# A nanobody against ribonuclease P protein component 4

The target was ribonuclease P protein component 4 from a Candidatus Methanomethylophilaceae archaeon.

Target sequence: MSKRSSYKRKAEKVSKIAEERIGILTELAVVALRSGKKDRAARYVDISLRICRKTKVKMPKDFPFCKECLMPLIPGYNERVRVCREKVICTCDNCGNIKRIPYIREKRT

Starting nanobody, numbered sequentially along the chain: QVQLVESGGGLVQPGGSLRLSCAASGFTDSDYLMNWYRQVPGQGLEWVTSIYTDGYANYADSVKGRFTVSRDNPKSTVSLQMNSLKPEDTGVYYCMAQESYDFYDKHWGQGTQVTVSS

In silico complex, binder last:
């Protein structure tokens, strides 16, 4: 096995390990949040983000979190979604961060 | 661009069943968190169920055991089988796709009406 082949194999292994660690950490973040341990949940998300920056692995697309407070966001649990004046208003219940999204996605145009 | 179209709503008697469908188009892959919400008359939106890319699903306590969500990733569709329907299940049902980890990147369908009445 050449030196260049060894380096490539080592980098691929690190990436796979990082993905597995992030998967575990994001699951732990949800468990911590549901147990009322919000600081712990945010800490797990923070660790996941640090791994992402170091290894260039990305956060899972199906793991939403609040970018302001690093709280995992679980539909039906800690985010509020309501409709006002043709907009959908999404609120993080932990820090109060609000996003207004156009409600009417019409098919006509 | 991205579009979600719900279908399968209707009028049904208590104890009956309906199957809702959500057809997604304009997505480049199936890597999104799909959700069903409902708007009950006189109330805001209520979360019903979510289904992750790998098929893992969560349900609101009020529908657990009666509703089953499933997804067909090659066809970009999500289905909601609703059994043992009750009058309190009446509302407009919306599908919503969370396409990225950004909490605020949500795509909504137009909704389909479900009415449970004797």
């Amino acid at each position: 096995m050449s030196k260049r082949s060894s380096y490539k194999r080592k980098a691929e292994k690190v990436s796979k390990i990082a993905e597995e660690r992030i998967g575990i950490l994001t699951e732990l973040a949800v468990v911590a949040l549901r147990s009322g341990k919000k600081d712990r949940a945010a800490r797990y998300v923070d660790i996941s983000l640090r791994i992402c920056r170091k290894t260039k692995v990305k956060m899972p697309k199906d793991f939403p979190f609040c970018k302001e407070c690093l709280m995992p966001l679980i539909p039906g649990y800690n985010e509020r979604v309501r409709v006002c004046r043709e907009k959908v208003i999404c609120t993080c219940d932990n820090c109060g961060n609000i996003k207004r999204i156009p409600y009417i996605r019409e098919k006509r145009t | 661009q991205v579009q979600l179209v719900e279908s399968g709503g209707g009028l049904v008697q208590p104890g009956g069943s309906l199957r809702l469908s959500c057809a997604a188009s304009g997505f480049t892959d199936s890597d999104y968190l799909m959700n069903w919400y409902r708007q009950v008359p006189g109330q805001g939106l209520e979360w019903v169920t979510s289904i992750y890319t790998d098929g893992y699903a969560n349900y609101a306590d009020s529908v657990k055991g009666r509703f089953t969500v499933s997804r067909d990733n090659p066809k970009s569709t999500v289905s909601l089988q609703m059994n043992s329907l009750k009058p309190e299940d009446t509302g407009v049902y919306y599908c919503m796709a969370q396409e990225s980890y950004d909490f605020y990147d949500k795509h909504w369908g137009q909704g389909t009406q479900v009415t449970v009445s004797s």

All structures and binding outcomes here were predicted from modeled complexes, and none was measured.

## CDR3 and the target surface around Lys67

The first design changed aspartate 102 to tryptophan, replacing a CDR3 residue that formed a salt bridge with target Lys67. With tryptophan, the binder was predicted to bind less avidly. No reliable placement emerged, probably because a bulky, neutral ring could not replace the charge pair.

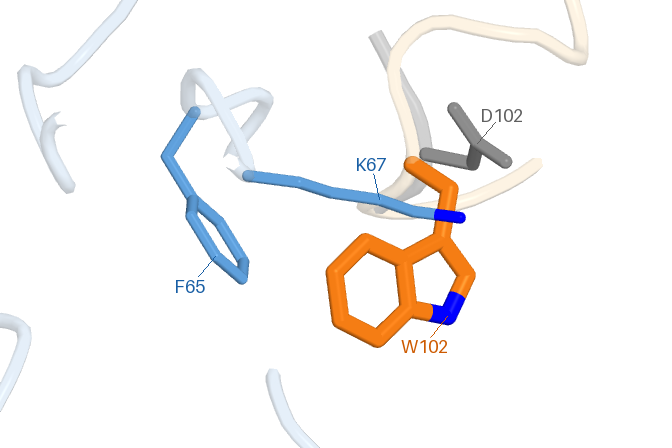
Aspartate 102 to tryptophan near Phe65 and Lys67, with the old side chain gray, the new one orange and target residues blue. Only one of the repeated predictions is pictured each time, with dashes for its possible hydrogen bonds; some don't hold up in repeat predictions, and the text doesn't count them.

Next came tyrosine 104 to aspartate. The tyrosine hydrogen-bonded to target Asn97 and rested against Lys99. This substitution produced weaker predicted binding and an uncertain complex. Even beside a lysine, a short carboxylate seemed a poor exchange for an aromatic surface.

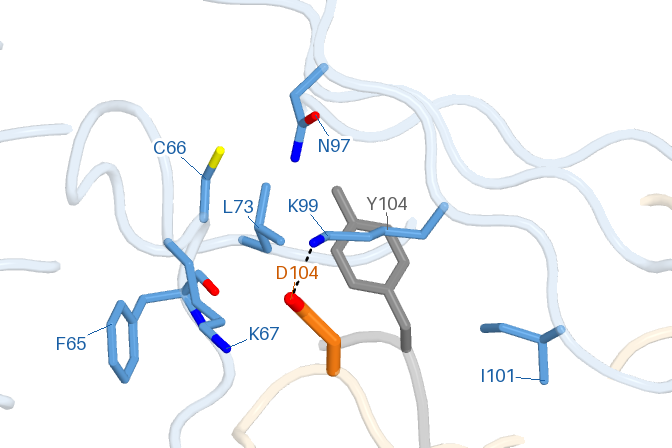
Tyrosine 104 to aspartate, with target Lys67, Asn97 and Lys99.

Serine 100, which only grazed target Lys61, was changed to arginine. The variant was predicted to bind worse and was dropped. Its position on the target was unresolved, but a long cation may have been unwelcome in this lysine-rich stretch.

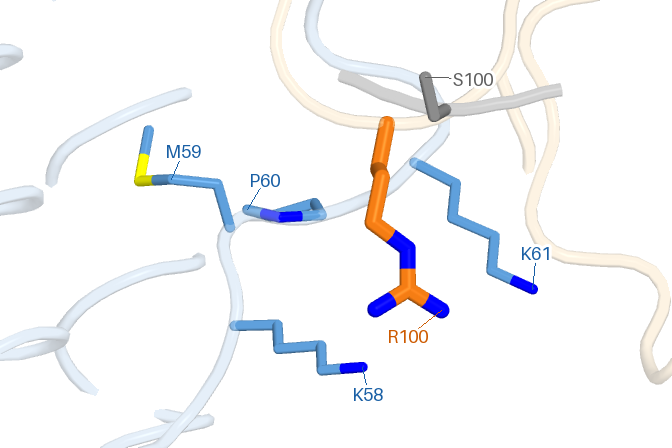
Serine 100 to arginine, with target Lys58 through Lys61.

Phenylalanine 103 to tyrosine added a hydroxyl to a ring lying against target Leu73 and Cys90. This was a weaker predicted binder than the working design, still the starting nanobody. The complex was poorly defined, perhaps because the hydroxyl found no partner in a largely nonpolar site.

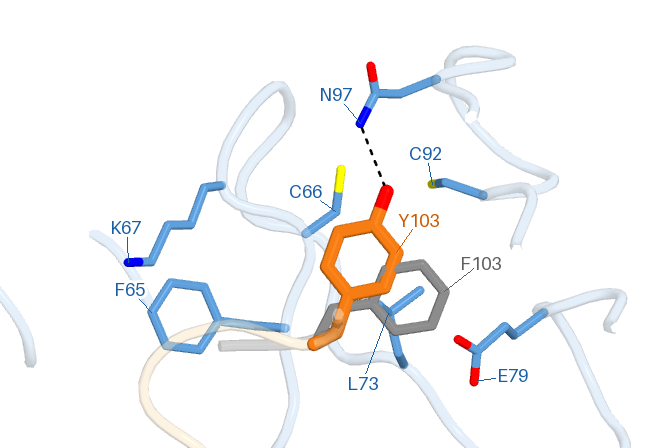
Phenylalanine 103 to tyrosine, with target Cys66, Leu73 and Cys92.

## Around the target loops from Lys61 to Pro75

In CDR1, aspartate 31 leaned on target Lys61 and was changed to tryptophan. Predicted affinity moved downward, and the model offered no dependable arrangement. Losing a negative charge beside the lysine was a plausible cause, as was the added bulk.

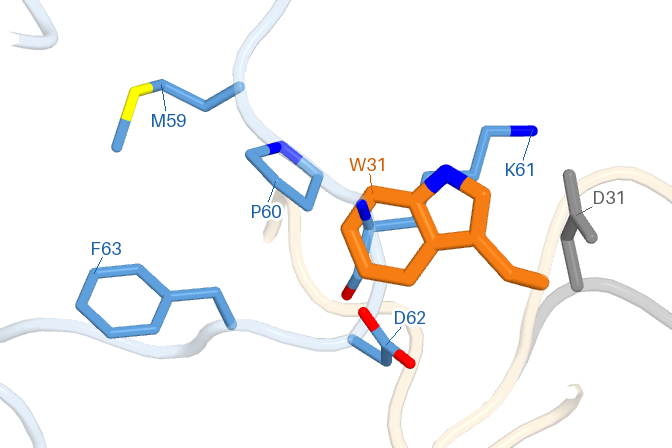
Aspartate 31 to tryptophan, laid onto the earlier design's pose beside target Met59 through Phe63.

Glutamine 98 to valine shortened a CDR3 side chain that contacted target Pro64. With valine, the binder was expected to hold the target less avidly. Its placement was uncertain, though valine may simply have lacked the reach to meet the proline.

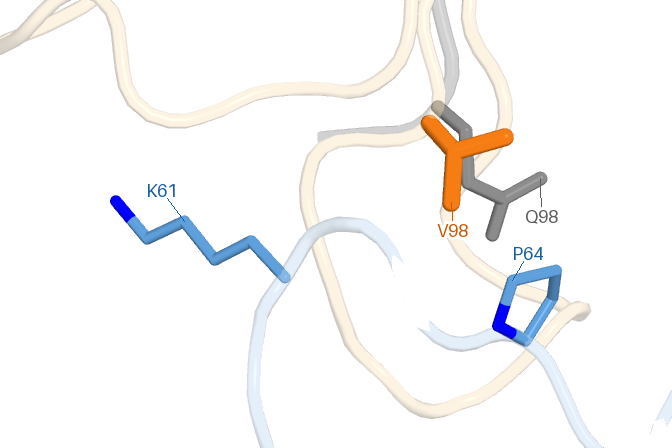
Glutamine 98 to valine, with target Lys61 and Pro64.

Asparagine 35, at the end of CDR1, just brushed target Pro75 and was changed to phenylalanine. The computed result was weaker binding, without a trustworthy complex. There may have been too little room for a ring.

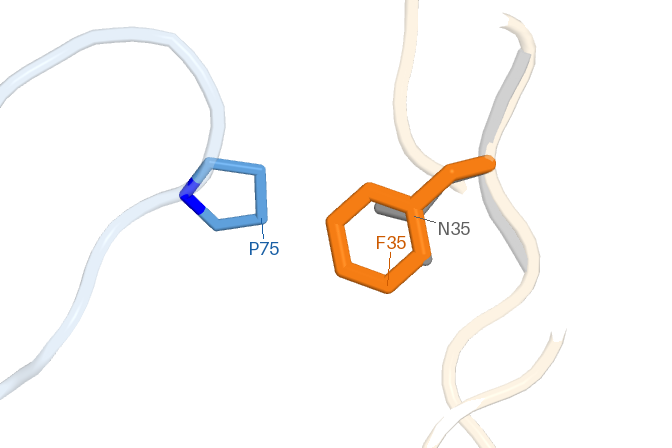
Asparagine 35 to phenylalanine, laid onto the earlier design's pose near target Pro75.

Aspartate 54 to serine altered a CDR2 residue with no persistent target contact. The variant was predicted to bind better and became the working design. Serine made no lasting contact either, so the contacts did not explain the gain. Removing a negative charge from a loop facing target Asp62 might have helped.

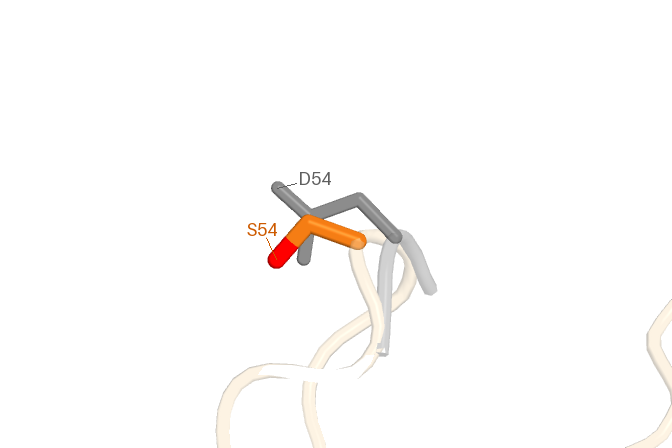
Aspartate 54 to serine, with no target residue close enough to be drawn.

Leucine 33 in CDR1, which lay against target Asp62 and Pro64, was changed to isoleucine. This was a far weaker predicted binder than the working design, and it could not be placed reliably. Since the two residues are isomers, shape was the likely problem: isoleucine branches closer to the backbone.

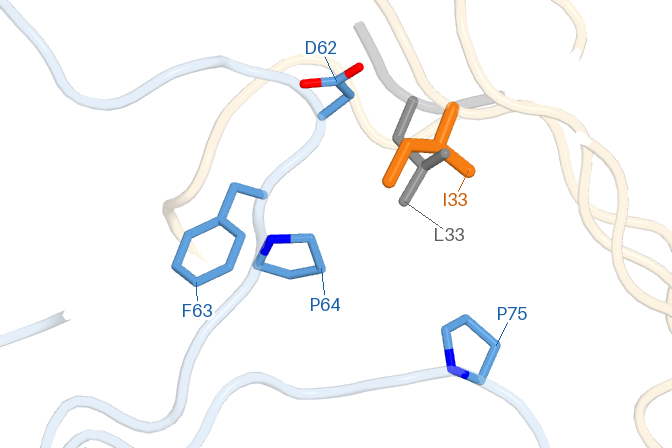
Leucine 33 to isoleucine, with target Asp62, Pro64 and Pro75.

Tyrosine 52 to methionine replaced a CDR2 ring resting on target Asp62. Predicted affinity fell steeply, and the binding arrangement became uncertain. A flexible chain presumably supported the target loop less well than a flat, rigid ring.

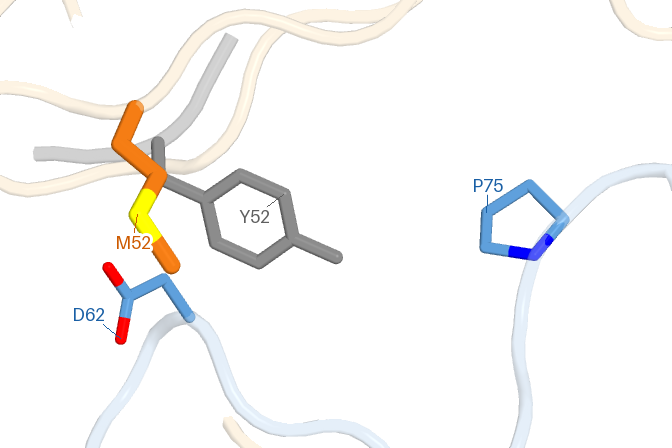
Tyrosine 52 to methionine, with target Asp62 and Pro75.

Tyrosine 32 in CDR1 lay against target Lys61 and was changed to lysine. With lysine, the binder was predicted to bind more avidly, and this became the working design. The new side chain still touched Lys61 despite their like charges, and binder Asp29 lost its salt bridge to that residue. However, binder Leu33 gained contact with target Pro75, and binder Thr53 with target Asp62. Better seating of the neighboring residues may have outweighed the electrostatic cost.

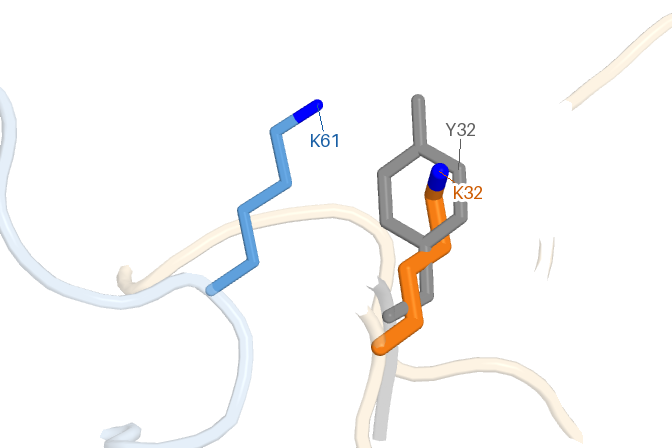
Tyrosine 32 to lysine, with target Lys61.

Tyrosine 101 to leucine altered a CDR3 residue that contacted target Met59, Phe65 and Lys67 and made a backbone-to-backbone hydrogen bond with Phe65. The substitution produced weaker predicted binding. Leucine touched only Met59 and Phe63, and the backbone bond was gone. Binder Asp102 also lost packing against target Lys67, although binder Tyr104 picked up target Ile101. The ring probably helped hold CDR3 in register.

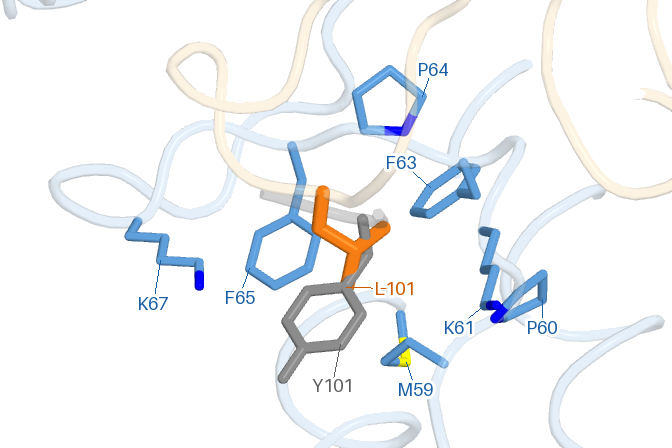
Tyrosine 101 to leucine, with target Met59, Phe63, Phe65 and Lys67.

Threonine 53 in CDR2 was changed to serine. The threonine touched target Asp62 and hydrogen-bonded to it through both backbone and side chain. The prediction showed no real gain or loss, so threonine stayed. Serine kept both bonds and gave up only the packing, suggesting that the methyl group mattered little.

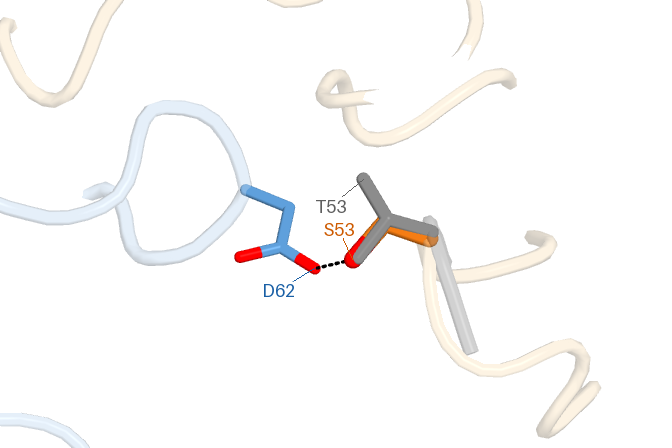
Threonine 53 to serine, with target Asp62.

## Binder position 33 and the target prolines

Leucine 33, now touching target Asp62, Pro64 and Pro75, was changed to tryptophan. This was a much weaker predicted binder than the working design. No credible complex emerged, and the indole was probably too large for the space.

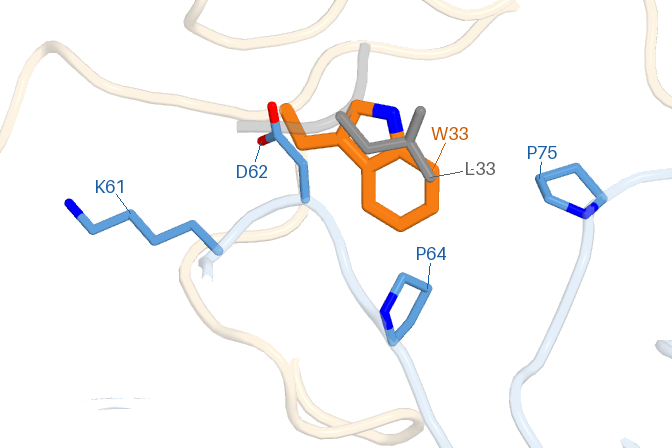
Leucine 33 to tryptophan, with target Asp62, Pro64 and Pro75.

Leucine 33 to isoleucine was then tried with Lys32 present, starting from those same contacts. Predicted affinity moved downward. Isoleucine kept Asp62 and Pro64 but missed Pro75, and the binder shifted. Its Ser54 gained a backbone hydrogen bond to target Asp62, and its Lys106 engaged target Glu79 and Ile101. Meanwhile, CDR3 lost the backbone bond to target Phe65 and packing against Lys67 and Cys90. The altered branching seemed to unsettle distant contacts.

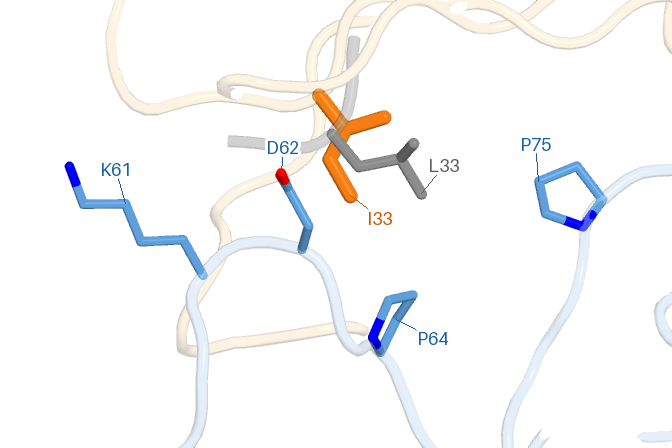
Leucine 33 to isoleucine in the Lys32 background, with target Asp62, Pro64 and Pro75.

Leucine 33 to proline replaced the same side chain with a compact ring. With proline, the binder was expected to bind about as before, and leucine was retained. Proline touched target Lys61 and Asp62, leaving both target prolines. Binder Leu45 and Phe103 gained backbone hydrogen bonds to target Val81 and Phe65, respectively, and binder Tyr104 reached target Cys66. These gains may have offset the lost packing.

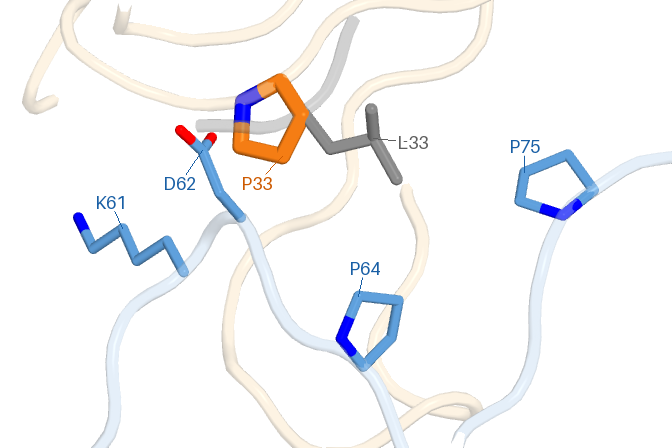
Leucine 33 to proline, with target Lys61, Asp62, Pro64 and Pro75.

## CDR3, the target strands and CDR1

Glutamine 98, still against target Pro64, was changed to arginine. The substitution produced far weaker predicted binding. Arginine kept Pro64 and added a salt bridge to target Glu79, but the binder moved. Its Leu33 lost target Pro75, its Tyr101 lost the backbone bond to Phe65, and its Asp102 lost packing against Lys67. Accommodating the longer side chain apparently cost more than the charge pair returned.

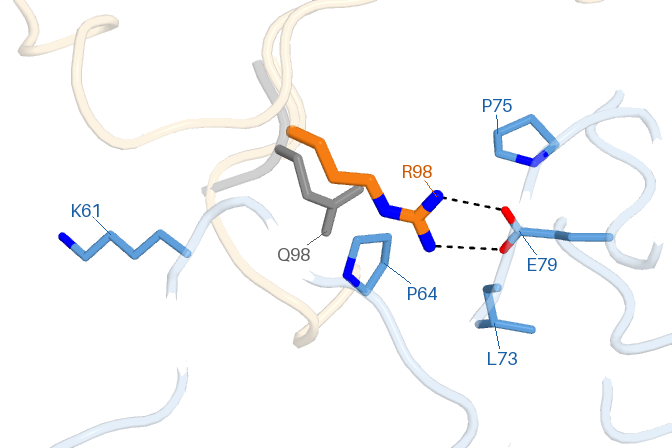
Glutamine 98 to arginine, with target Pro64, Pro75 and Glu79.

Tyrosine 104 to phenylalanine removed the hydroxyl from a residue that now touched target Cys90 and Lys99 and hydrogen-bonded to the side chain and backbone of Asn97. The variant was predicted to bind better and became the working design. The ring lay against Cys90, Asn97, Ile98 and Lys99. Binder Phe103 traded target Glu79 for Cys66 and Cys92, while binder Lys106 formed a salt bridge with Glu79. Together with the aspartate result, this suggested that ring packing mattered more here than polar bonding.

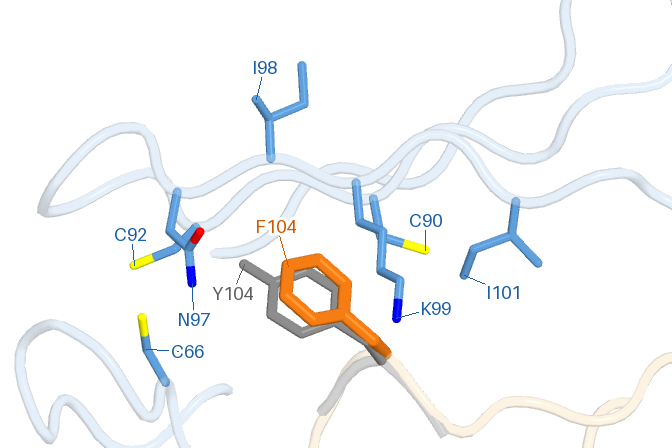
Tyrosine 104 to phenylalanine, with target Cys90, Asn97, Ile98 and Lys99.

Lysine 32 to tyrosine restored the original residue where the lysine sat near the like charge of target Lys61. This was a far weaker predicted binder than the working design. Tyrosine only skimmed Lys61 and Asp62. Binder Asp29 regained its salt bridge to Lys61, but binder Leu45 lost target Val81, and binder Phe103 lost Thr91 and Cys92. Position 32 again seemed to act through the seating of the wider interface.

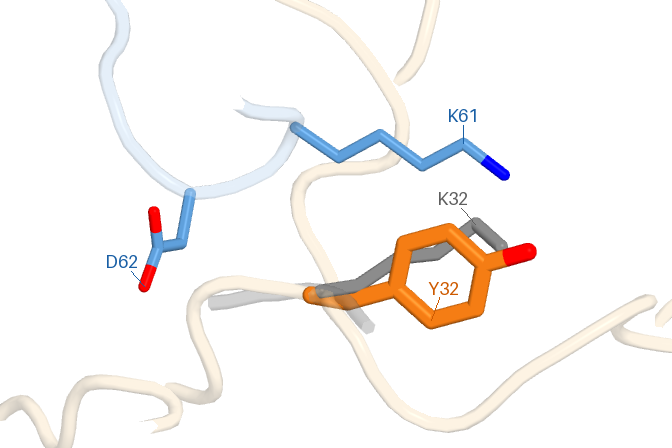
Lysine 32 to tyrosine, with target Lys61 and Asp62.

## What the target wants from a binder

The best design combined aspartate 54 to serine, tyrosine 32 to lysine and tyrosine 104 to phenylalanine. It was predicted to bind far better than the starting nanobody, with a confidently modeled interface.

Final sequence: QVQLVESGGGLVQPGGSLRLSCAASGFTDSDKLMNWYRQVPGQGLEWVTSIYTSGYANYADSVKGRFTVSRDNPKSTVSLQMNSLKPEDTGVYYCMAQESYDFFDKHWGQGTQVTVSS

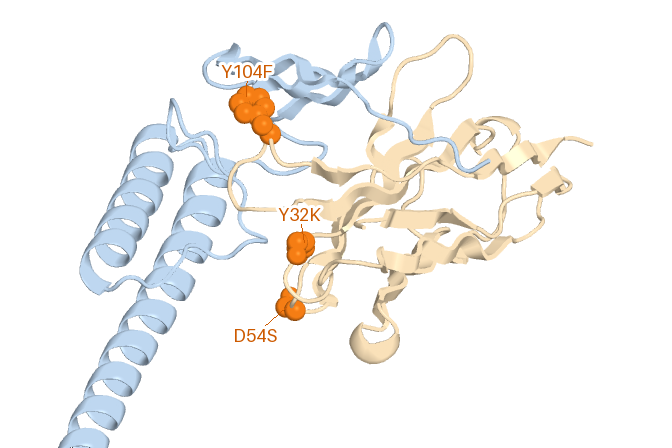
The final complex, with the target pale blue, the binder pale orange and side chains that differ from the start as orange spheres.

The predictions favored an aromatic CDR3: tyrosine at 101 against target Met59 and Phe65, and phenylalanines at 103 and 104 over the surface around target Cys90. They also favored aspartates at binder positions 31 and 102, paired with target Lys61 and Lys67.

Around target Asp62 and Pro64, the preferred binder residues were leucine or proline at 33, tyrosine at 52, threonine or serine at 53, and glutamine at 98. Lysine beat tyrosine at 32 despite the nearby positive charge, and serine beat aspartate at 54. Binder Lys106 paired with target Glu79, and framework Tyr37, Leu45, Trp47 and Trp108 covered target Pro75, Gly76, Val81 and Val88, though none of these was varied.

The predictions argued against large rings at binder positions 31, 33, 35 and 102, isoleucine at 33, valine at 98, arginine at 98 or 100, hydroxyls on the rings at 103 and 104, and losing the rings at 52, 101 or 104. Throughout, they favored a well-seated interface over any single added salt bridge.